Biochemist: The target is a histidine phosphatase family protein from an unclassified Allobranchiibius, possibly just one domain: MTDLSAASLHASNQLLVVLARSARTDFDDAGMVAGHLDPPLHHAGVMQARLLGTAVRAVLSPIRPLRVVHSPLLRAAQTAQAIVNAMPLPPQVTCHQGLIDRYYGPWEGHAVPDNTTLNGALDGGAGLETQDHVLRRTYEVLDTLSTGPVVVVTHDANIDVLLAALGCLPHAVEHTPPATAGCHLLVRGSTGWELHGSARRQRDLPPALSSTLFSPR

Our starting minibinder is: MKPDIIKALVKGNDIYYYFYRNGKLIKPSIKEDADINKEITKITEKEGMELIQFFFNDDDDSATFVLRRR

Computed backbone of the complex, before any changes:
């Protein structure tokens, strides 16, 4: 697994993209599906977005992003603004509809069933956007990017289908609950997109590293 | 060699942070009425440092930065 830093890629001609998840809302805390519903970041989510901005800056250091492209949803716009505020010079900011969250139809505003990933209840039903459609529109946005570094702010559904399609989490996708990961560093090479590094959840760290980090003595 | 660790918690305008070197807590610190981006970047952008990982801690709304000296 590659470190999250872009430092080793600074001199390359590769296109760098930081793929960032929008920060938390009340819907996340309540275990409810937001989809195209438009809750704002709650207080802890605003703080999370500020810390994420610092993290994204550190990922790209000493390079700075040329652009931040975000989902049209308020939670993503607020997250993008926090990232912009962390940068030494303000990047260009644009919004792209293709980065919008998955449309969940009748599930929006309701609890997520515990086994949705196992039985496919949220995929392909009447009124639900398919994961394949989410993948296609998300990938198309990435394909429009020509110069970087670019920060892309979107949602768990978009990030999950994209990473799965890139083969980055082939085993873990079926066994891992939705990630609260902060960001992923993507690189576009001659053969397509590759995952260079990811923010990991605390529980996904190796036991030796995890025990060292979180056990003050 | 174990990595350097910064755990940062923001409460209002204050930053509470904990710095770990070689697995040992060096010293907790409070930066009152501080710009979180400015304070954290002083450490993460220090020459010779490389970000290995970061993550959010669900139980206290903090973030942890894992750094390696070159």
């Amino acid at each position: 697994m590659t470190d999250l830093s872009a430092a080793s890629l600074h001199a390359s001609n590769q296109l760098l993209v930081v793929l960032a998840r929008s920060a938390r809302t009340d819907f996340d805390d309540a275990g409810m599906v937001a989809g195209h519903l438009d809750p704002p970041l709650h207080h802890a989510g605003v703080m999370q977005a500020r810390l994420l901005g610092t993290a994204v800056r550190a990922v790209l250091s000493p390079i700075r992003p040329l652009r931040v492209v975000h989902s049209p949803l308020l939670r993503a716009a607020q997250t993008a603004q926090a990232i912009v505020n962390a940068m030494p010079l303000p990047p260009q900011v644009t919004c792209h509809q293709g980065l919008i969250d998955r449309y969940y139809g009748p599930w929006e505003g309701h609890a997520v069933p515990d086994n949705t990933t196992l039985n496919g209840a949220l995929d392909g039903g009447a009124g639900l956007e398919t994961q394949d459609h989410v993948l296609r529109r998300t990938y198309e946005v990435l394909d429009t990017l020509s110069t970087g570094p670019v920060v892309v702010v979107t949602h768990d559904a978009n990030i999950d289908v994209l990473l799965a399609a890139l083969g980055c989490l082939p085993h873990a996708v079926e066994h891992t609950p939705p990630a609260t990961a902060g960001c992923h560093l993507l690189v576009r090479g001659s053969t397509g997109w590759e995952l260079h590094g990811s923010a990991r959840r605390q529980r996904d760290l190796p036991p030796a590293l995890s025990s060292t980090l979180f056990s003050p003595r | 060699m174990k990595p350097d660790i910064i755990k940062a918690l923001v409460k209002g305008n204050d930053i509470y942070y904990y710095f770990y070197r070689n697995g040992k807590l060096i010293k907790p610190s409070i930066k009152e009425d501080a710009d979180i981006n400015k304070e954290i970047t002083k450490i993460t952008e220090k020459e010779g440092m490389e970000l290995i990982q970061f993550f959010f801690n669900d139980d206290d709304d903090s973030a942890t930065f894992v750094l390696r000296r070159r």

Where does it sit?

Structural biologist: Against the target helix bearing Leu51, Thr54, Ala55, Arg57 and Ala58, and nearby loops. All structures and outcomes here are computed, not measured.

Biochemist: Binder Ile5 touches target Leu213, and Phe56 touches target Gln48, Leu51 and Leu52. Does I5R+F56K disrupt association?

Structural biologist: Yes, predicted association is disrupted. The binder shifts, Arg5 finds no steady partner and Lys56 keeps only Gln48. Charges probably suit these greasy spots poorly.

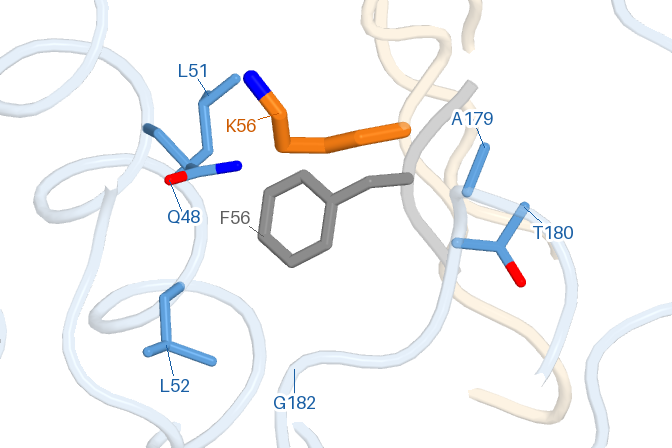
F56K near target Gln48, Leu51 and Leu52, with the old side chain gray, the new orange and the target blue. Only one of the repeated predictions is pictured each time, with dashes for its possible hydrogen bonds; a bond that most other predictions lack is treated as absent in the text.

Biochemist: Binder Asn37 hydrogen-bonds to target Thr54, and Phe55 lies against Gln202 and Leu205. Would you expect N37A+F55S to help engagement?

Structural biologist: No, it should hinder it. Ala37 touches Thr54 without the bond, and Ser55 only grazes the target's Thr180 loop. Either loss could be responsible.

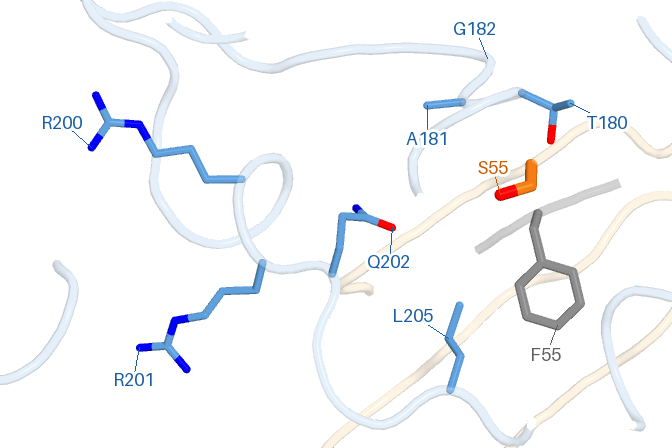
F55S near target Thr180, Gln202 and Leu205.

Biochemist: Binder Leu51 contacts target Ala58 and pairs backbones with Ser5. Does L51E+F55S improve or worsen binding?

Structural biologist: It greatly worsens predicted binding. No reliable pose emerges. Burying a charge may be costly, though Phe55's ring is also gone.

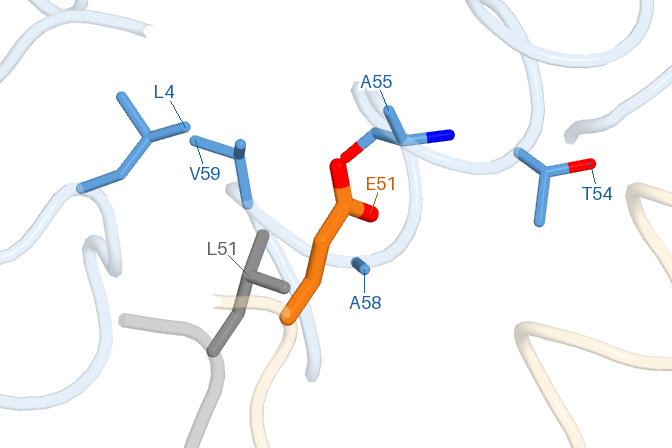
L51E overlaid on the earlier pose, near target Ala55, Ala58 and Val59.

Biochemist: Binder Ile52 touches target Asp3 and pairs with Leu4's backbone. Does I52L disrupt association?

Structural biologist: No, it looks unaffected in the model. Leucine keeps both contacts, and backbone pairing presumably tolerates either isomer.

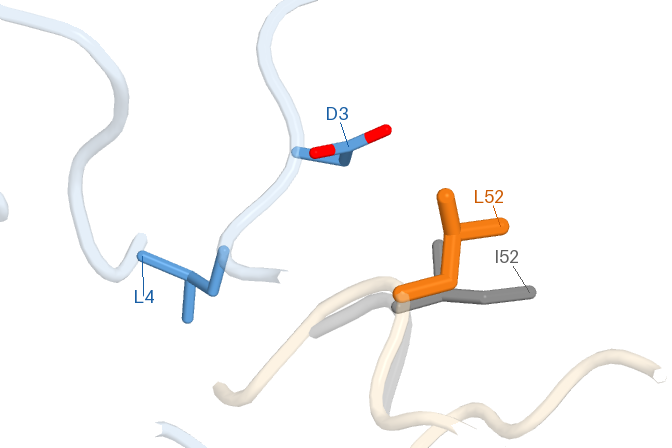
I52L beside target Asp3 and Leu4.

Biochemist: Would you expect I5Y, replacing the binder's contact with target Leu213, to help?

Structural biologist: Yes, it should help, and this mutant becomes the baseline. Tyr5 rests on target Pro206 and Leu209, whose nonpolar surfaces plausibly suit a ring. The binder shifts, bringing its Thr44 against target Ala58 and Ser61.

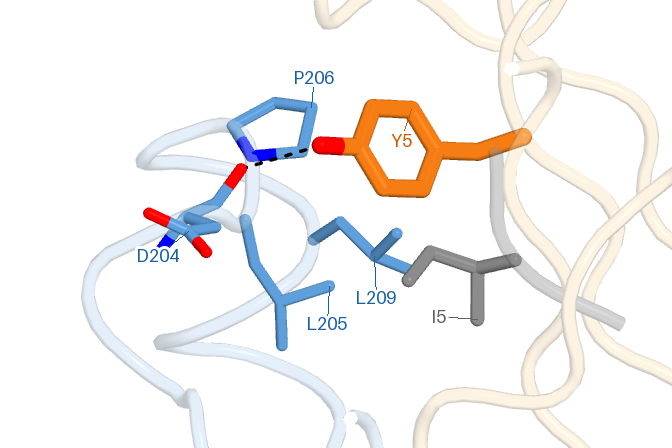
I5Y near target Pro206 and Leu209, with the old binder overlaid on the new pose.

Biochemist: Binder Ile40 meets target Thr54, and Asp61 skims Ala44. Is I40W+D61A better or worse?

Structural biologist: Much worse, by prediction. Trp40 bonds to Thr54 and reaches Ala58, and Ala61 meets Ala44, but the binder's Asn37 loses its Thr54 bond and Thr44 leaves Ala58. Tryptophan may crowd its neighbors, though neither substitution is isolated.

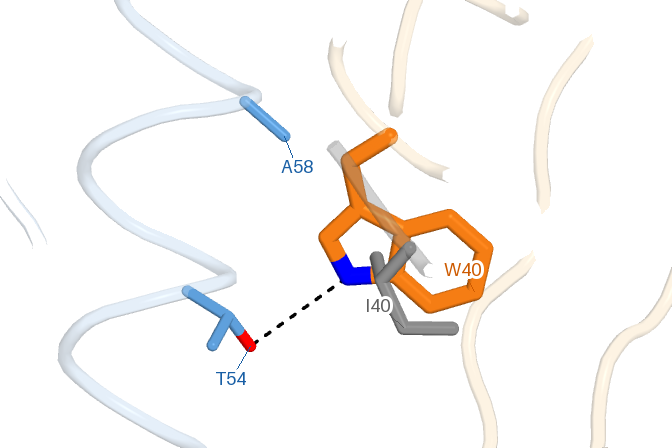
I40W beside target Thr54 and Ala58.

Biochemist: Binder Pro28 has no steady target contact. Does P28K disrupt association?

Structural biologist: Yes, in the model. Lys28 finds no partner either, but the pose moves and binder Thr41 and Thr44 lose contacts. The effect seems indirect.

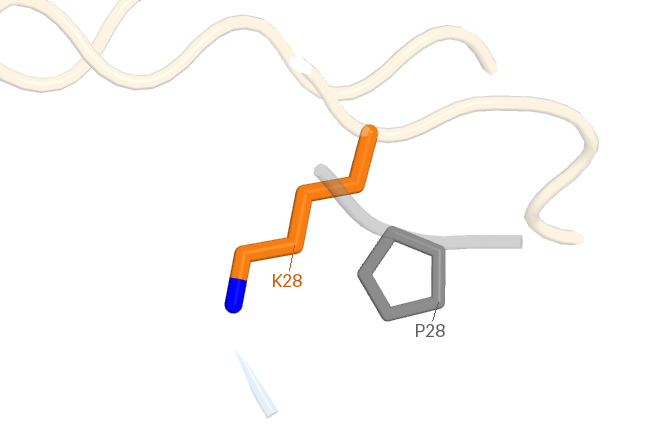
P28K, with the old binder overlaid on the new pose and no target residue nearby.

Biochemist: Binder Tyr17 has no lasting contact, and Phe55 now brushes target Ala179 and Thr180. Should Y17I+F55W help?

Structural biologist: No, predicted engagement seems unaffected. Ile17 stays clear and Trp55 only brushes Thr180, apparently adding little.

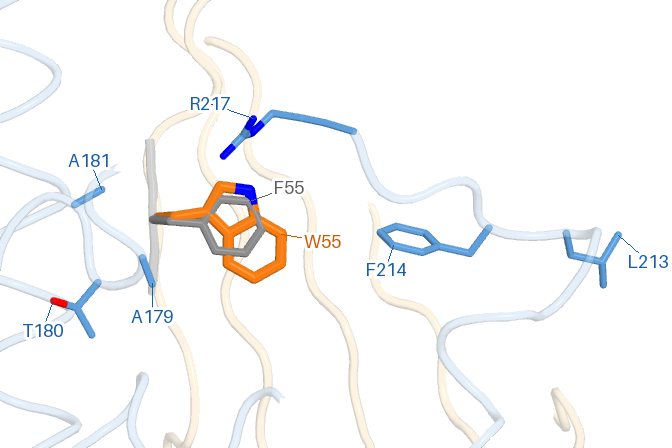
F55W near target Ala179, Thr180 and Phe214.

Biochemist: Binder Thr41 touches target Arg57, and Phe65 covers Thr54 and Ala55. Does T41D+F65V improve or worsen binding?

Structural biologist: It worsens predicted binding sharply. Asp41 forms a salt bridge with Arg57, but Val65 scarcely reaches Thr54 and the pose shifts. Lost aromatic packing may outweigh the bridge, though either substitution could be at fault.

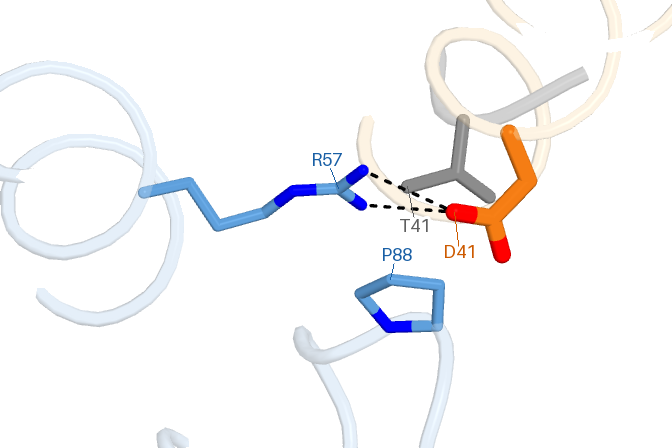
T41D near target Arg57 and Pro88, with the old binder overlaid on the new pose.

Biochemist: Binder Asn22 sits in a loop without steady target contact. Does N22D disrupt association?

Structural biologist: No, computed association is unaffected. Asp22 also stays clear, so its charge probably matters little.

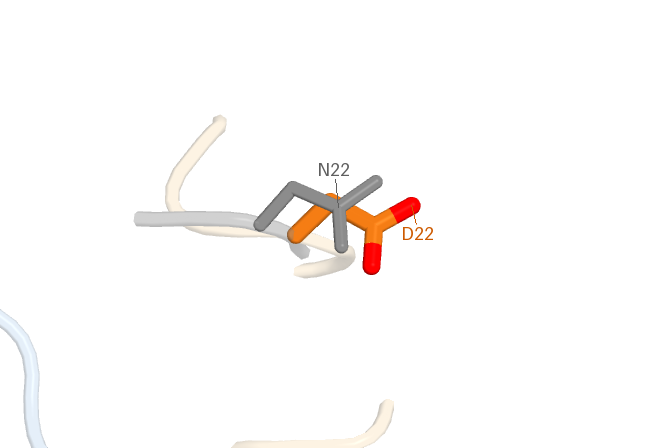
N22D, with no target residue nearby.

Biochemist: Binder Tyr5 lies on target Pro206 and Leu209, while Thr44 touches Ala58 and makes a backbone hydrogen bond with Ser61. Would you expect Y5T+T44I to help?

Structural biologist: No, it should hinder engagement severely. Thr5 loses touch, perhaps being too short, and Ile44 only grazes Ala58 as the binder moves.

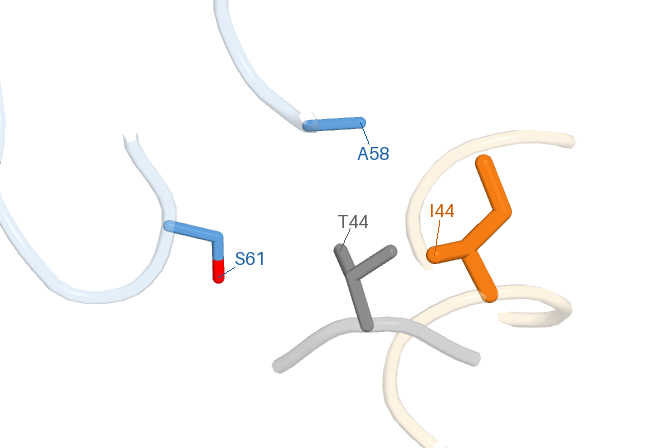
T44I, in the double mutant, near target Ala58 and Ser61.

Biochemist: And T44I alone, at that same Ala58 and Ser61 contact: better or worse?

Structural biologist: Predicted worse, but less so, suggesting that losing Tyr5 hurt the double mutant too. The Ser61 bond goes, and the binder shifts, pulling Tyr5 off target Leu209. That shift may be the real cost.

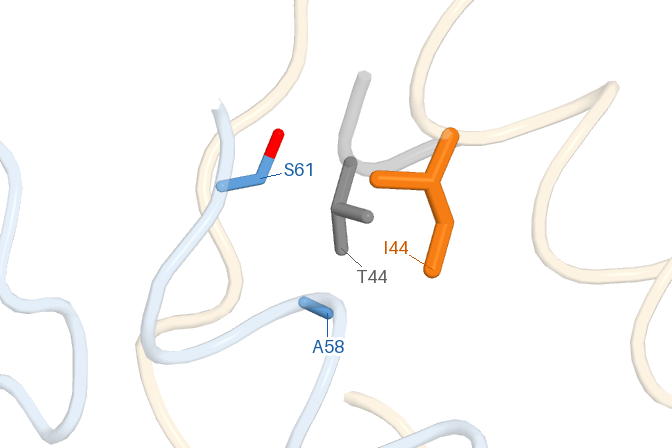
T44I alone, near target Ala58 and Ser61.

Biochemist: Neither Tyr17 nor Lys46 of the binder steadily touches the target. Does Y17I+K46D disrupt association?

Structural biologist: No, modelled association is unaffected. Neither new residue makes contact, and gains and losses elsewhere seem to cancel.

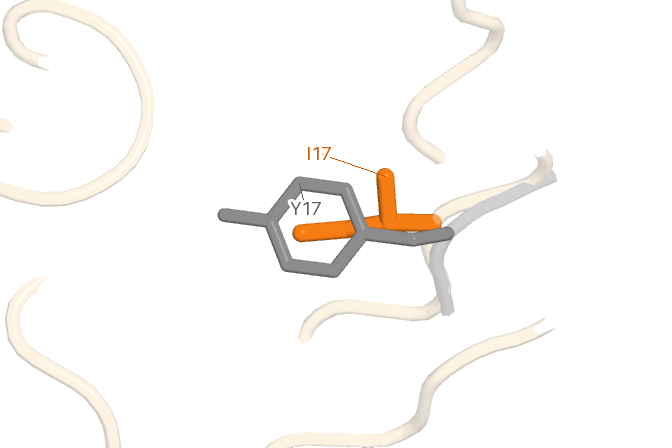
Y17I, with the old binder overlaid on the new pose and no target residue nearby.

Biochemist: Binder Leu51 now nestles among target Ala55, Ala58 and Val59. Would you expect L51N to help?

Structural biologist: No, it should hinder engagement badly. Asn51 still meets Ala58 and Val59 and bonds to Ala55's backbone, but one bond probably cannot repay burying a polar group. That fits the glutamate mutant too.

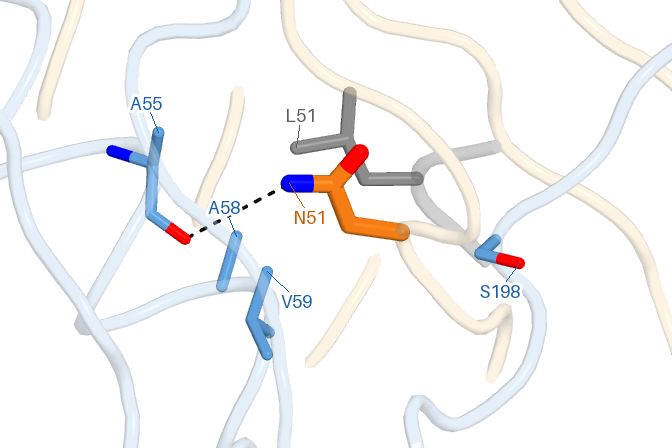
L51N among target Ala55, Ala58 and Val59.

Biochemist: Binder Pro28 makes no steady contact, and Phe55 skims target Ala179 and Thr180. Does P28K+F55W improve or worsen binding?

Structural biologist: It improves predicted binding and becomes the baseline. Trp55 settles on Thr180, binder Gln53 gains target Leu205, and Lys28 stays clear. The larger ring may contribute, but P28K alone hurt and F55W with Y17I was neutral. The contacts don't explain why this pairing works.

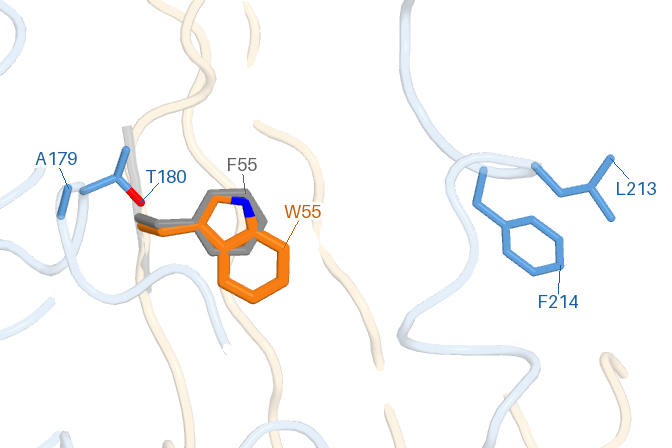
F55W near target Ala179, Thr180 and Leu213.

Biochemist: Binder Tyr17 still lacks a steady partner. Does Y17I alone disrupt association?

Structural biologist: No, predicted association is unaffected despite a shifted pose. Ile17 also lacks one, which probably explains the tolerance.

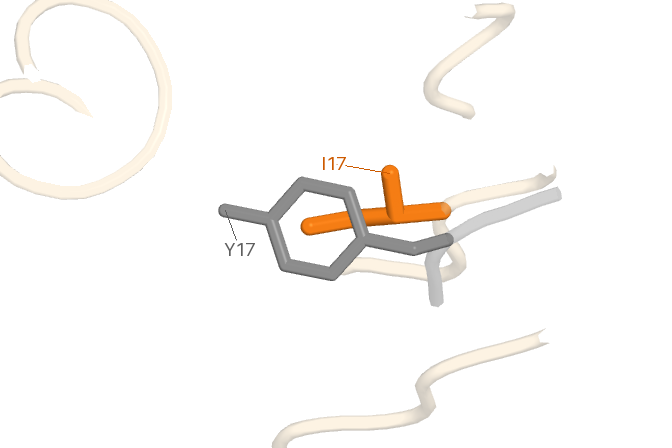
Y17I, with no target residue nearby.

Biochemist: Binder Thr44 touches target Ala58 and now bonds to Ser61 through backbone and side chain. Would you expect T44I to help on this baseline?

Structural biologist: No, modelled engagement seems unaffected. Ile44 loses the Ser61 bonds but stays against Ala58, and this time the pose holds. Those bonds appear dispensable when the packing survives.

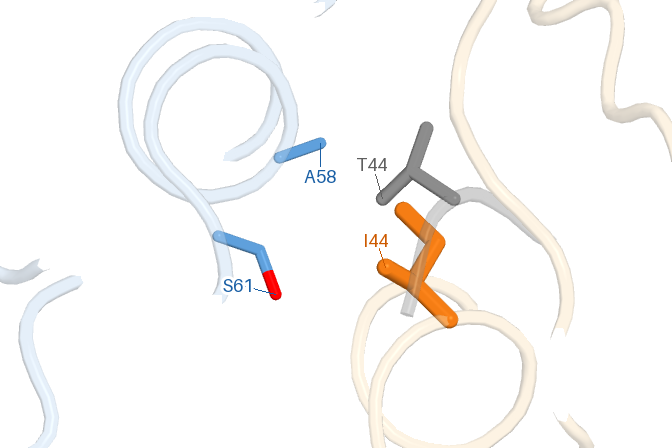
T44I on the updated baseline, near target Ala58 and Ser61.

Biochemist: Which design is best overall?

Structural biologist: I5Y+P28K+F55W, predicted to bind far better than the start, with a confidently modelled interface: MKPDYIKALVKGNDIYYYFYRNGKLIKKSIKEDADINKEITKITEKEGMELIQFWFNDDDDSATFVLRRR

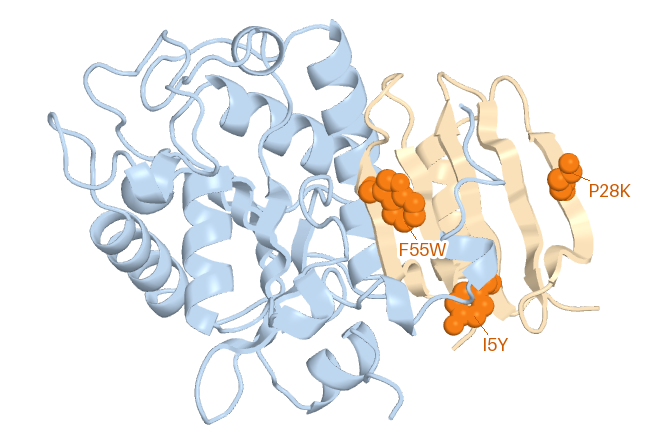
The final complex, with the target pale blue, the binder pale orange and substituted side chains as orange spheres.

Biochemist: So what does this target want from a binder?

Structural biologist: The predictions favor a nonpolar core against its helix. The clearest case is binder Leu51 on target Ala55, Ala58 and Val59. Binder Phe54, Phe56, Phe65 and Ile40 extend that core, though their individual contributions are not isolated. Around it, binder Asn37 bonds to target Thr54, and binder Glu45 and Asp61 form salt bridges with target Arg57 and Arg24.

They also favor tyrosine at binder position 5, although in the final model it is binder Tyr20 that covers target Leu209, and Trp55 on target Thr180 when paired with Lys28. Threonine is the safer choice at binder position 44, while 17, 22 and 46 tolerate the changes tried.

They disfavor polar or charged side chains in the core, and mutants that shrink its rings or enlarge Ile40 fare poorly. A new hydrogen bond or salt bridge does not guarantee better predicted binding, and a substitution's effect can change with the rest of the binder.